The target is bacterial D-aminoacyl-tRNA deacylase.

Target sequence: MKVVIQRVSEASVTVNQEEISRISSGFLLLIGVSEEDTQEDADWLVKKVVQLRVFSDDSGKMNRSIQDIQGEILCVSQFTLFADYKKGNRPSFIKAAKPDIAIPLFEYFKAQISKYQIPVKSGVFGADMKVSLLNDGPVTILMDSKTKE

Starting nanobody, numbered sequentially along the chain: QVQLQESGGGTVQPGGSLKLSCSAAPEIVSSISFMGWFRQAPGQEREFVAGISWSGGRAYYADSVKGRFTISRDNAMNAVYLQMNSVKAEDTAVYYCAAYVENSRNPFIPFIGYWGQGTQVTVSS

The predicted pose of the binder on its target:
Amino acid sequence: MKVVIQRVSEASVTVNQEEISRISSGFLLLIGVSEEDTQEDADWLVKKVVQLRVFSDDSGKMNRSIQDIQGEILCVSQFTLFADYKKGNRPSFIKAAKPDIAIPLFEYFKAQISKYQIPVKSGVFGADMKVSLLNDGPVTILMDSKTKE
Amino acid sequence: QVQLQESGGGTVQPGGSLKLSCSAAPEIVSSISFMGWFRQAPGQEREFVAGISWSGGRAYYADSVKGRFTISRDNAMNAVYLQMNSVKAEDTAVYYCAAYVENSRNPFIPFIGYWGQGTQVTVSS
């Protein structure tokens, strides 16, 4: 399972010119589910995201987590994180999970974050989404549950 | 345009049982990948309840309903059922049927979600 984490001062999702969800300071998560993923992949990533220290403390050091700042999380399903681009210039997405795996795991991921008492918002799975964000930093981190580095 | 038709909502006592059903219109049936149930309580985000894979019939459950709810499908009727047992006050919500259908027209939107109008379930104590 892959997650792109963007630290934001604001983020929102619009579908059909209507704002579906919005957060203030926190994370926008772009979440890609593969066919091989399980709840264990989601659990590991959720823990890493919640514990990630990328917010400044009183001395200006990156020592605070999203819980320490009482931030919010906006979750967006992003199967294109599994793009295969080695051959030709048109990517393929064959490793990305179909809805029967992707939807339960995406929903499980959101539910696991909520157990940390963090406000969680989301887009609409499978919709044509317009995602707006102000990356505050910038700070962008890629996590992959299969490489666990 | 009615693609999904829900029924079976109503009022039930705590610890009771209720069965929801959802039928899919014939024009989408051959392309369904996944079908299931979401719910939304007032002031809450819509949350996943249960779903079933169309190709293999594998069922999936949210942790909050696992062991209490059972999803099943009827291939002949193009329908899914949610058997709700041992219901709790926290199960009070509008329940939405959803079907995810293959979309060959846009490779960046490979599946389209269809949603029912919702059926109210009220657990009265």

All structures and binding changes described here were predicted by computation, and none was measured.

The first mutant carried F34Y in CDR1 of the binder, where F34 lay against the target's P99, D100, I103 and P104. Relative to the starting design, the predicted outcome was a loss of binding, and the mutation was dropped. Y34 touched the same residues, so the likely cost was placing a hydroxyl against a largely nonpolar helical surface with no hydrogen bond to compensate.

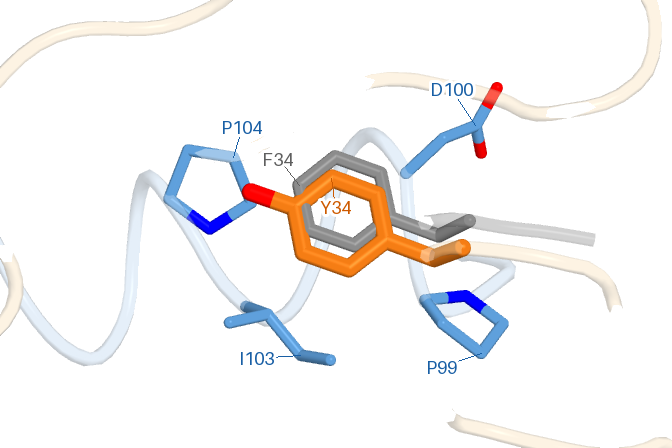
F34Y beside target P99, D100, I103 and P104, with the old side chain in gray, the new one in orange and the target's residues in blue. The close-ups each come from a single predicted structure, whose polar contacts are dashed; a bond that most other predictions lack is treated as absent in the text.

Y100W changed a CDR3 residue that rested on the target's P99, I103 and F125. According to the prediction, it made the binder better at holding the target, and this mutant became the current lead. W100 kept those contacts and added a hydrogen bond to the backbone of F125, although binder Y60 stopped packing against target D100. Tryptophan probably suited the site because it combines a broad nonpolar face with an NH that can bond to a backbone carbonyl.

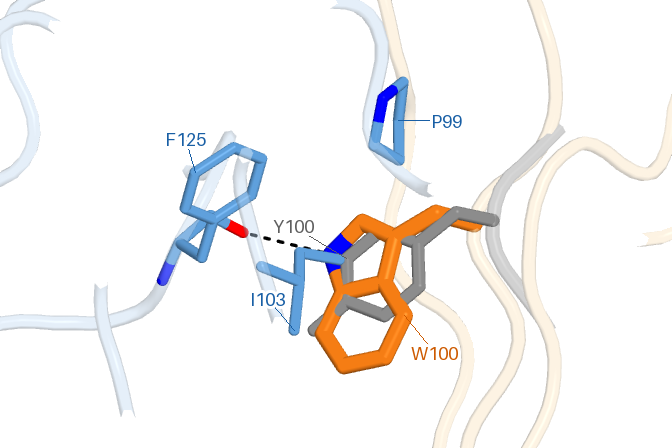
Y100W with target P99, I103 and F125.

E102D shortened a CDR3 side chain that only grazed the target's K98. The mutant was predicted to bind about as well as the current lead and was not kept. D102 had no lasting contact with the target, which suggested that the original touch had contributed little.

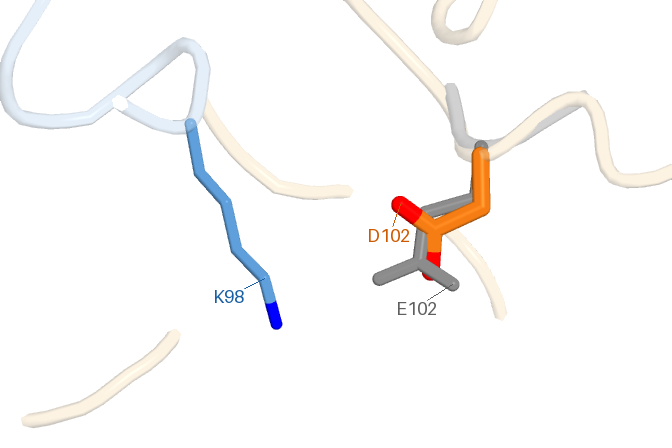
E102D near target K98.

The next mutant combined S33N in CDR1 with F111W in CDR3. S33 had touched the target's P99, and F111 its K98 and P99. The model marked this as probably a better binder, and both mutations entered the current lead. N33 now also reached target D100 and hydrogen-bonded to its backbone, binder S53 gained packing against D100, and W111 kept the phenylalanine's partners. The new hydrogen bond was a plausible cause, but this mutant alone could not separate the two mutations.

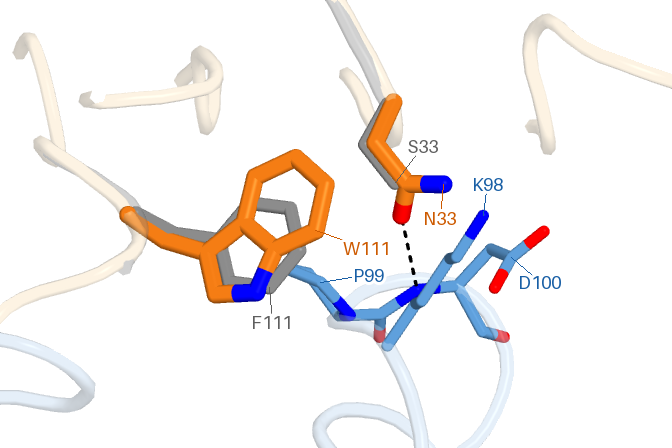
S33N and F111W with target K98, P99 and D100.

N33E was then paired with P107M in CDR3. N33 had contacted the target's P99 and D100, while P107 only brushed its F79 and F93. Predicted recognition of the target was poorer, so the current lead stood. M107 settled against target R90, P91 and F93, but E33 retained only P99 and lost the backbone hydrogen bond. A carboxylate near the acidic D100 may have been repelled, and removing the proline may have loosened the loop.

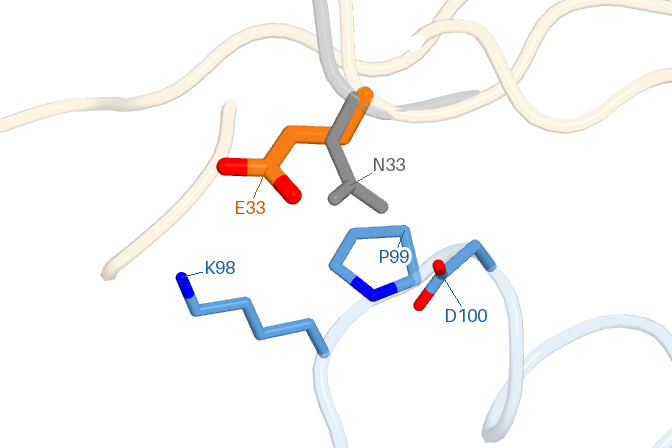
N33E with target K98, P99 and D100.

S55L replaced a CDR2 serine that hydrogen-bonded to the target's D100. The computed effect on binding was neutral, and the serine stayed. L55 made no stable contact with the target. The lost bond was apparently dispensable, perhaps because binder N33, S53 and Y60 also engaged D100.

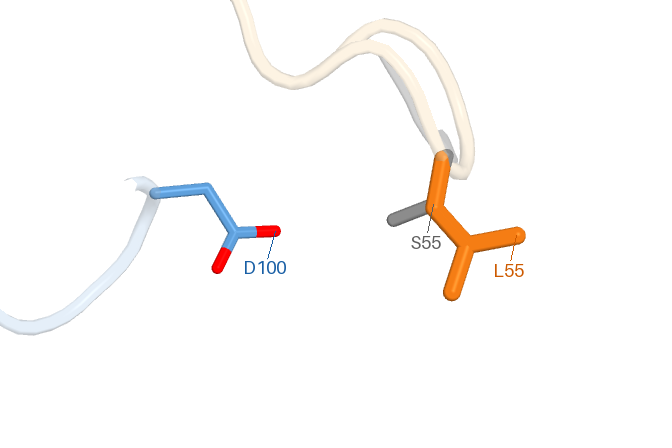
S55L near target D100.

S55T altered the same hydrogen-bonding serine, this time alongside F108M in CDR3, where F108 leaned on the target's F93. Against the current lead, the predicted outcome was a wash, and neither mutation was kept. T55 scarcely reached target D100, while M108 still lay against F93. A flexible nonpolar chain seemed able to stand in for the aromatic ring.

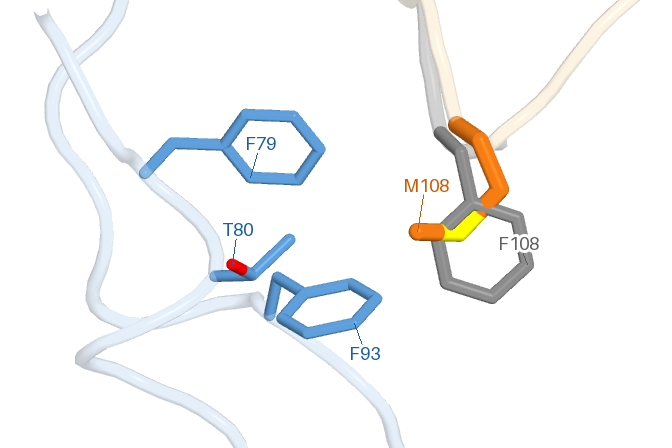
F108M with target F79, T80 and F93.

F34R put a positive charge in place of the ring that covered the target's P99, D100, I103 and P104. According to the prediction, the binder became far worse at holding the target, and the mutation was discarded. The model could not place this mutant on the target with confidence, so no new contacts could be assigned. Although D100 offered an opposite charge, arginine was probably a poor match for the surrounding proline and isoleucine side chains.

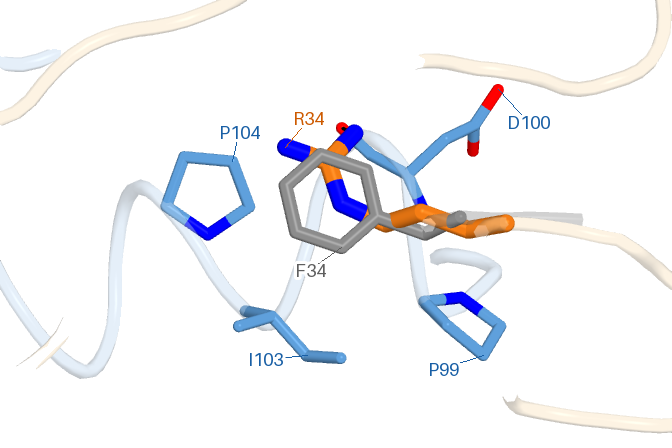
F34R with target P99, D100, I103 and P104.

Y60F removed the hydroxyl from a CDR2 tyrosine that hydrogen-bonded to the backbone of target D100 and rested on P104. This mutant was expected to bind about the same as the current lead, which remained in place. F60 lost the bond but kept the P104 contact, suggesting that the hydroxyl added little while the ring was present.

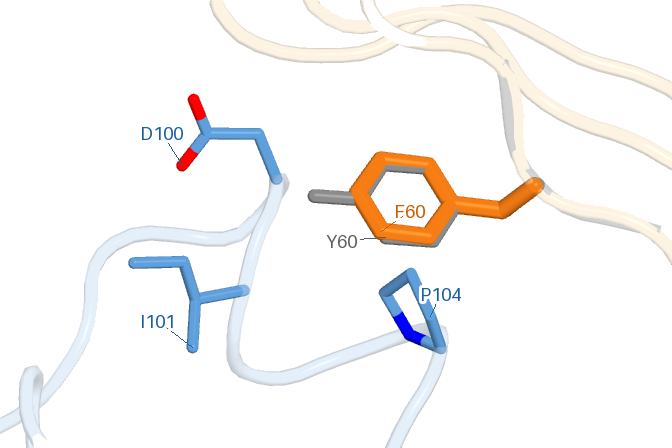
Y60F with target D100, I101 and P104.

N33L and W111A were made together. N33 had supplied packing on the target's P99 and D100 and a backbone hydrogen bond to the latter, and W111 had covered its K98 and P99. The prediction pointed to a much worse binder, and the pair was rejected. L33 and A111 each touched only P99. Elsewhere in the binder, F34 and W100 lost contact with P99, and S53 lost its packing on target D100. Removing a polar anchor and a large ring together probably unseated the center of the interface, though the share of each was unclear.

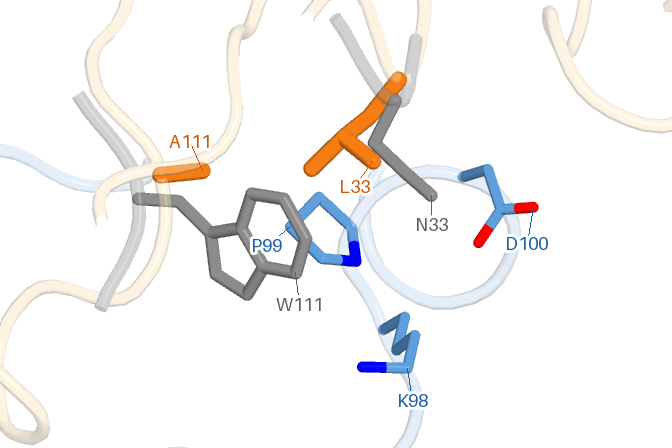
N33L and W111A with target K98, P99 and D100.

I109Y enlarged a CDR3 residue that touched the target's D128. Predicted recognition of the target was essentially unchanged, and the isoleucine was retained. Y109 added contact with target A127 and a hydrogen bond to D128. These additions did not explain the flat result, although a bond on an exposed loop may gain little over bonding to water.

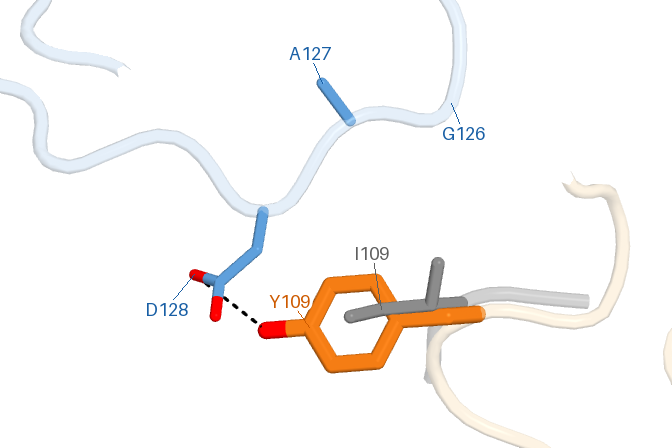
I109Y with target G126, A127 and D128.

F34W was combined with P110A in CDR3. F34 had sat on the target's P99, D100, I103 and P104, and P110 on its F79. The computed effect was strongly unfavorable for binding, and neither mutation was carried forward. W34 no longer reached P104, A110 hardly met F79, and binder Y60 lost its hydrogen bond to the backbone of target D100. The larger ring may have shifted the binder on the helix, or the loop may have needed its proline.

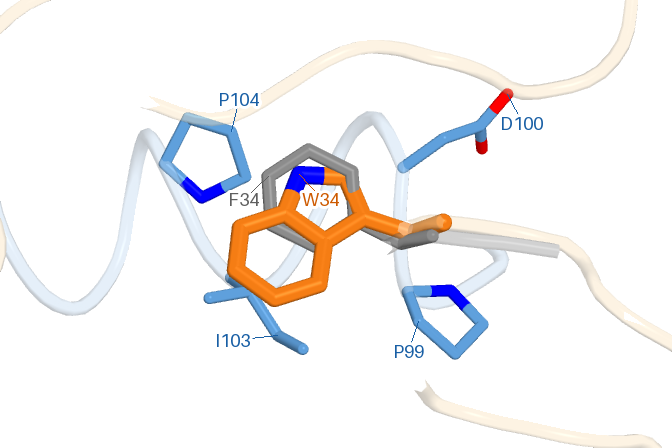
F34W with target P99, D100, I103 and P104.

W111F restored the original residue where the tryptophan lay against the target's K98 and P99. Compared with the current lead, the predicted outcome was neither a gain nor a loss, and W111 stayed. F111 touched the same partners, so either aromatic ring appeared sufficient. Because this mutant still carried N33, it also pointed to S33N as the main source of the earlier joint gain.

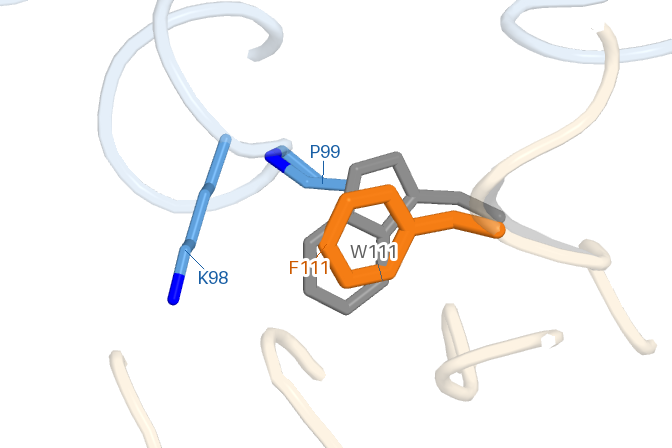
W111F with target K98 and P99.

F34Y was tried again, now in a binder carrying N33, W100 and W111, where F34 still contacted the target's P99, D100, I103 and P104. According to the prediction, it weakened the binder's hold, and it was set aside. Y34 again kept every partner, so the contacts alone did not account for the loss. The repeated result supported the idea that a hydroxyl was unwelcome here.

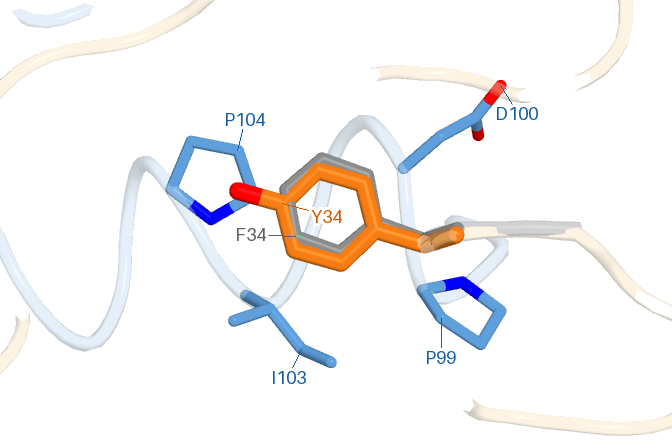
F34Y in the updated binder, with target P99, D100, I103 and P104.

N33P and Y60D changed two residues that each hydrogen-bonded to the backbone of target D100. N33 also packed against the target's P99 and D100, and Y60 against its P104. The mutant was predicted to bind far worse than the current lead and was dropped. Both backbone bonds disappeared, as did the bond from binder S53 to D100. P33 only grazed D100, while D60 still touched P104. Proline cannot donate a hydrogen bond, and aspartate brought a like charge toward D100, so either or both could have disrupted this polar cluster.

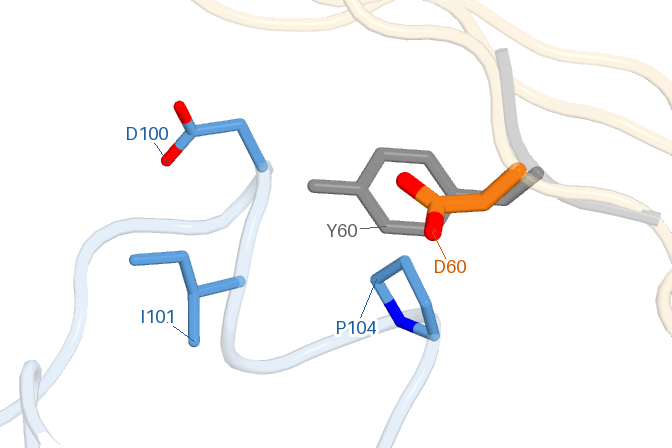
Y60D with target D100, I101 and P104.

F108N put a small polar side chain in place of the CDR3 ring that touched the target's F93. The model marked it as probably neutral for binding, and the current lead was unchanged. N108 left F93 and made only a glancing contact with target F79. Together with the mutant carrying F108M, this suggested that the F93 contact was peripheral.

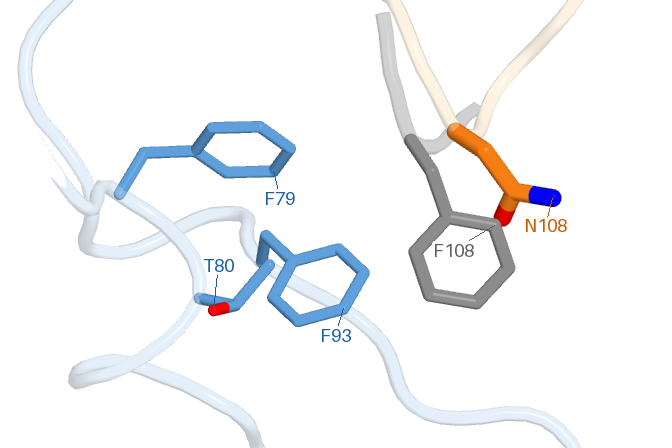
F108N with target F79, T80 and F93.

The best design overall carried S33N, Y100W and F111W. It was predicted to bind far better than the starting nanobody, with a confidently modelled interface.

Final sequence: QVQLQESGGGTVQPGGSLKLSCSAAPEIVSSINFMGWFRQAPGQEREFVAGISWSGGRAYYADSVKGRFTISRDNAMNAVYLQMNSVKAEDTAVYYCAAWVENSRNPFIPWIGYWGQGTQVTVSS

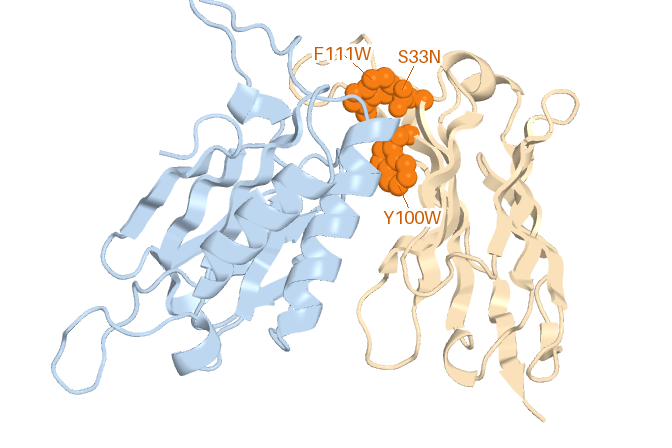
The final complex, with the target in pale blue, the binder in pale orange and the side chains that differ from the start as orange spheres.

The predictions favored a binder built around the target's helical patch of P99, D100, I103 and P104. On the binder, they favored phenylalanine at position 34 to cover that patch, tryptophan at 100 to span P99, I103 and F125 while bonding to the F125 backbone, and asparagine at 33 to bond to the backbone of target D100. Either phenylalanine or tryptophan served at 111, against target K98 and P99, and either tyrosine or phenylalanine at 60, against target P104. Binder positions 55, 102, 108 and 109 tolerated the substitutions tried but gained nothing from them. Framework contacts, from binder F38 and F48 to target E107, binder E45 to target K121, and binder D63 in a salt bridge with target K115, were present in the final design but never tested.

The predictions argued most directly against a hydroxyl or a positive charge at binder position 34. Less certainly, since these changes came only in pairs, they disfavored tryptophan at 34, giving up the asparagine at 33, placing acidic residues near target D100, shrinking 111 to alanine, and replacing the CDR3 prolines at 107 and 110.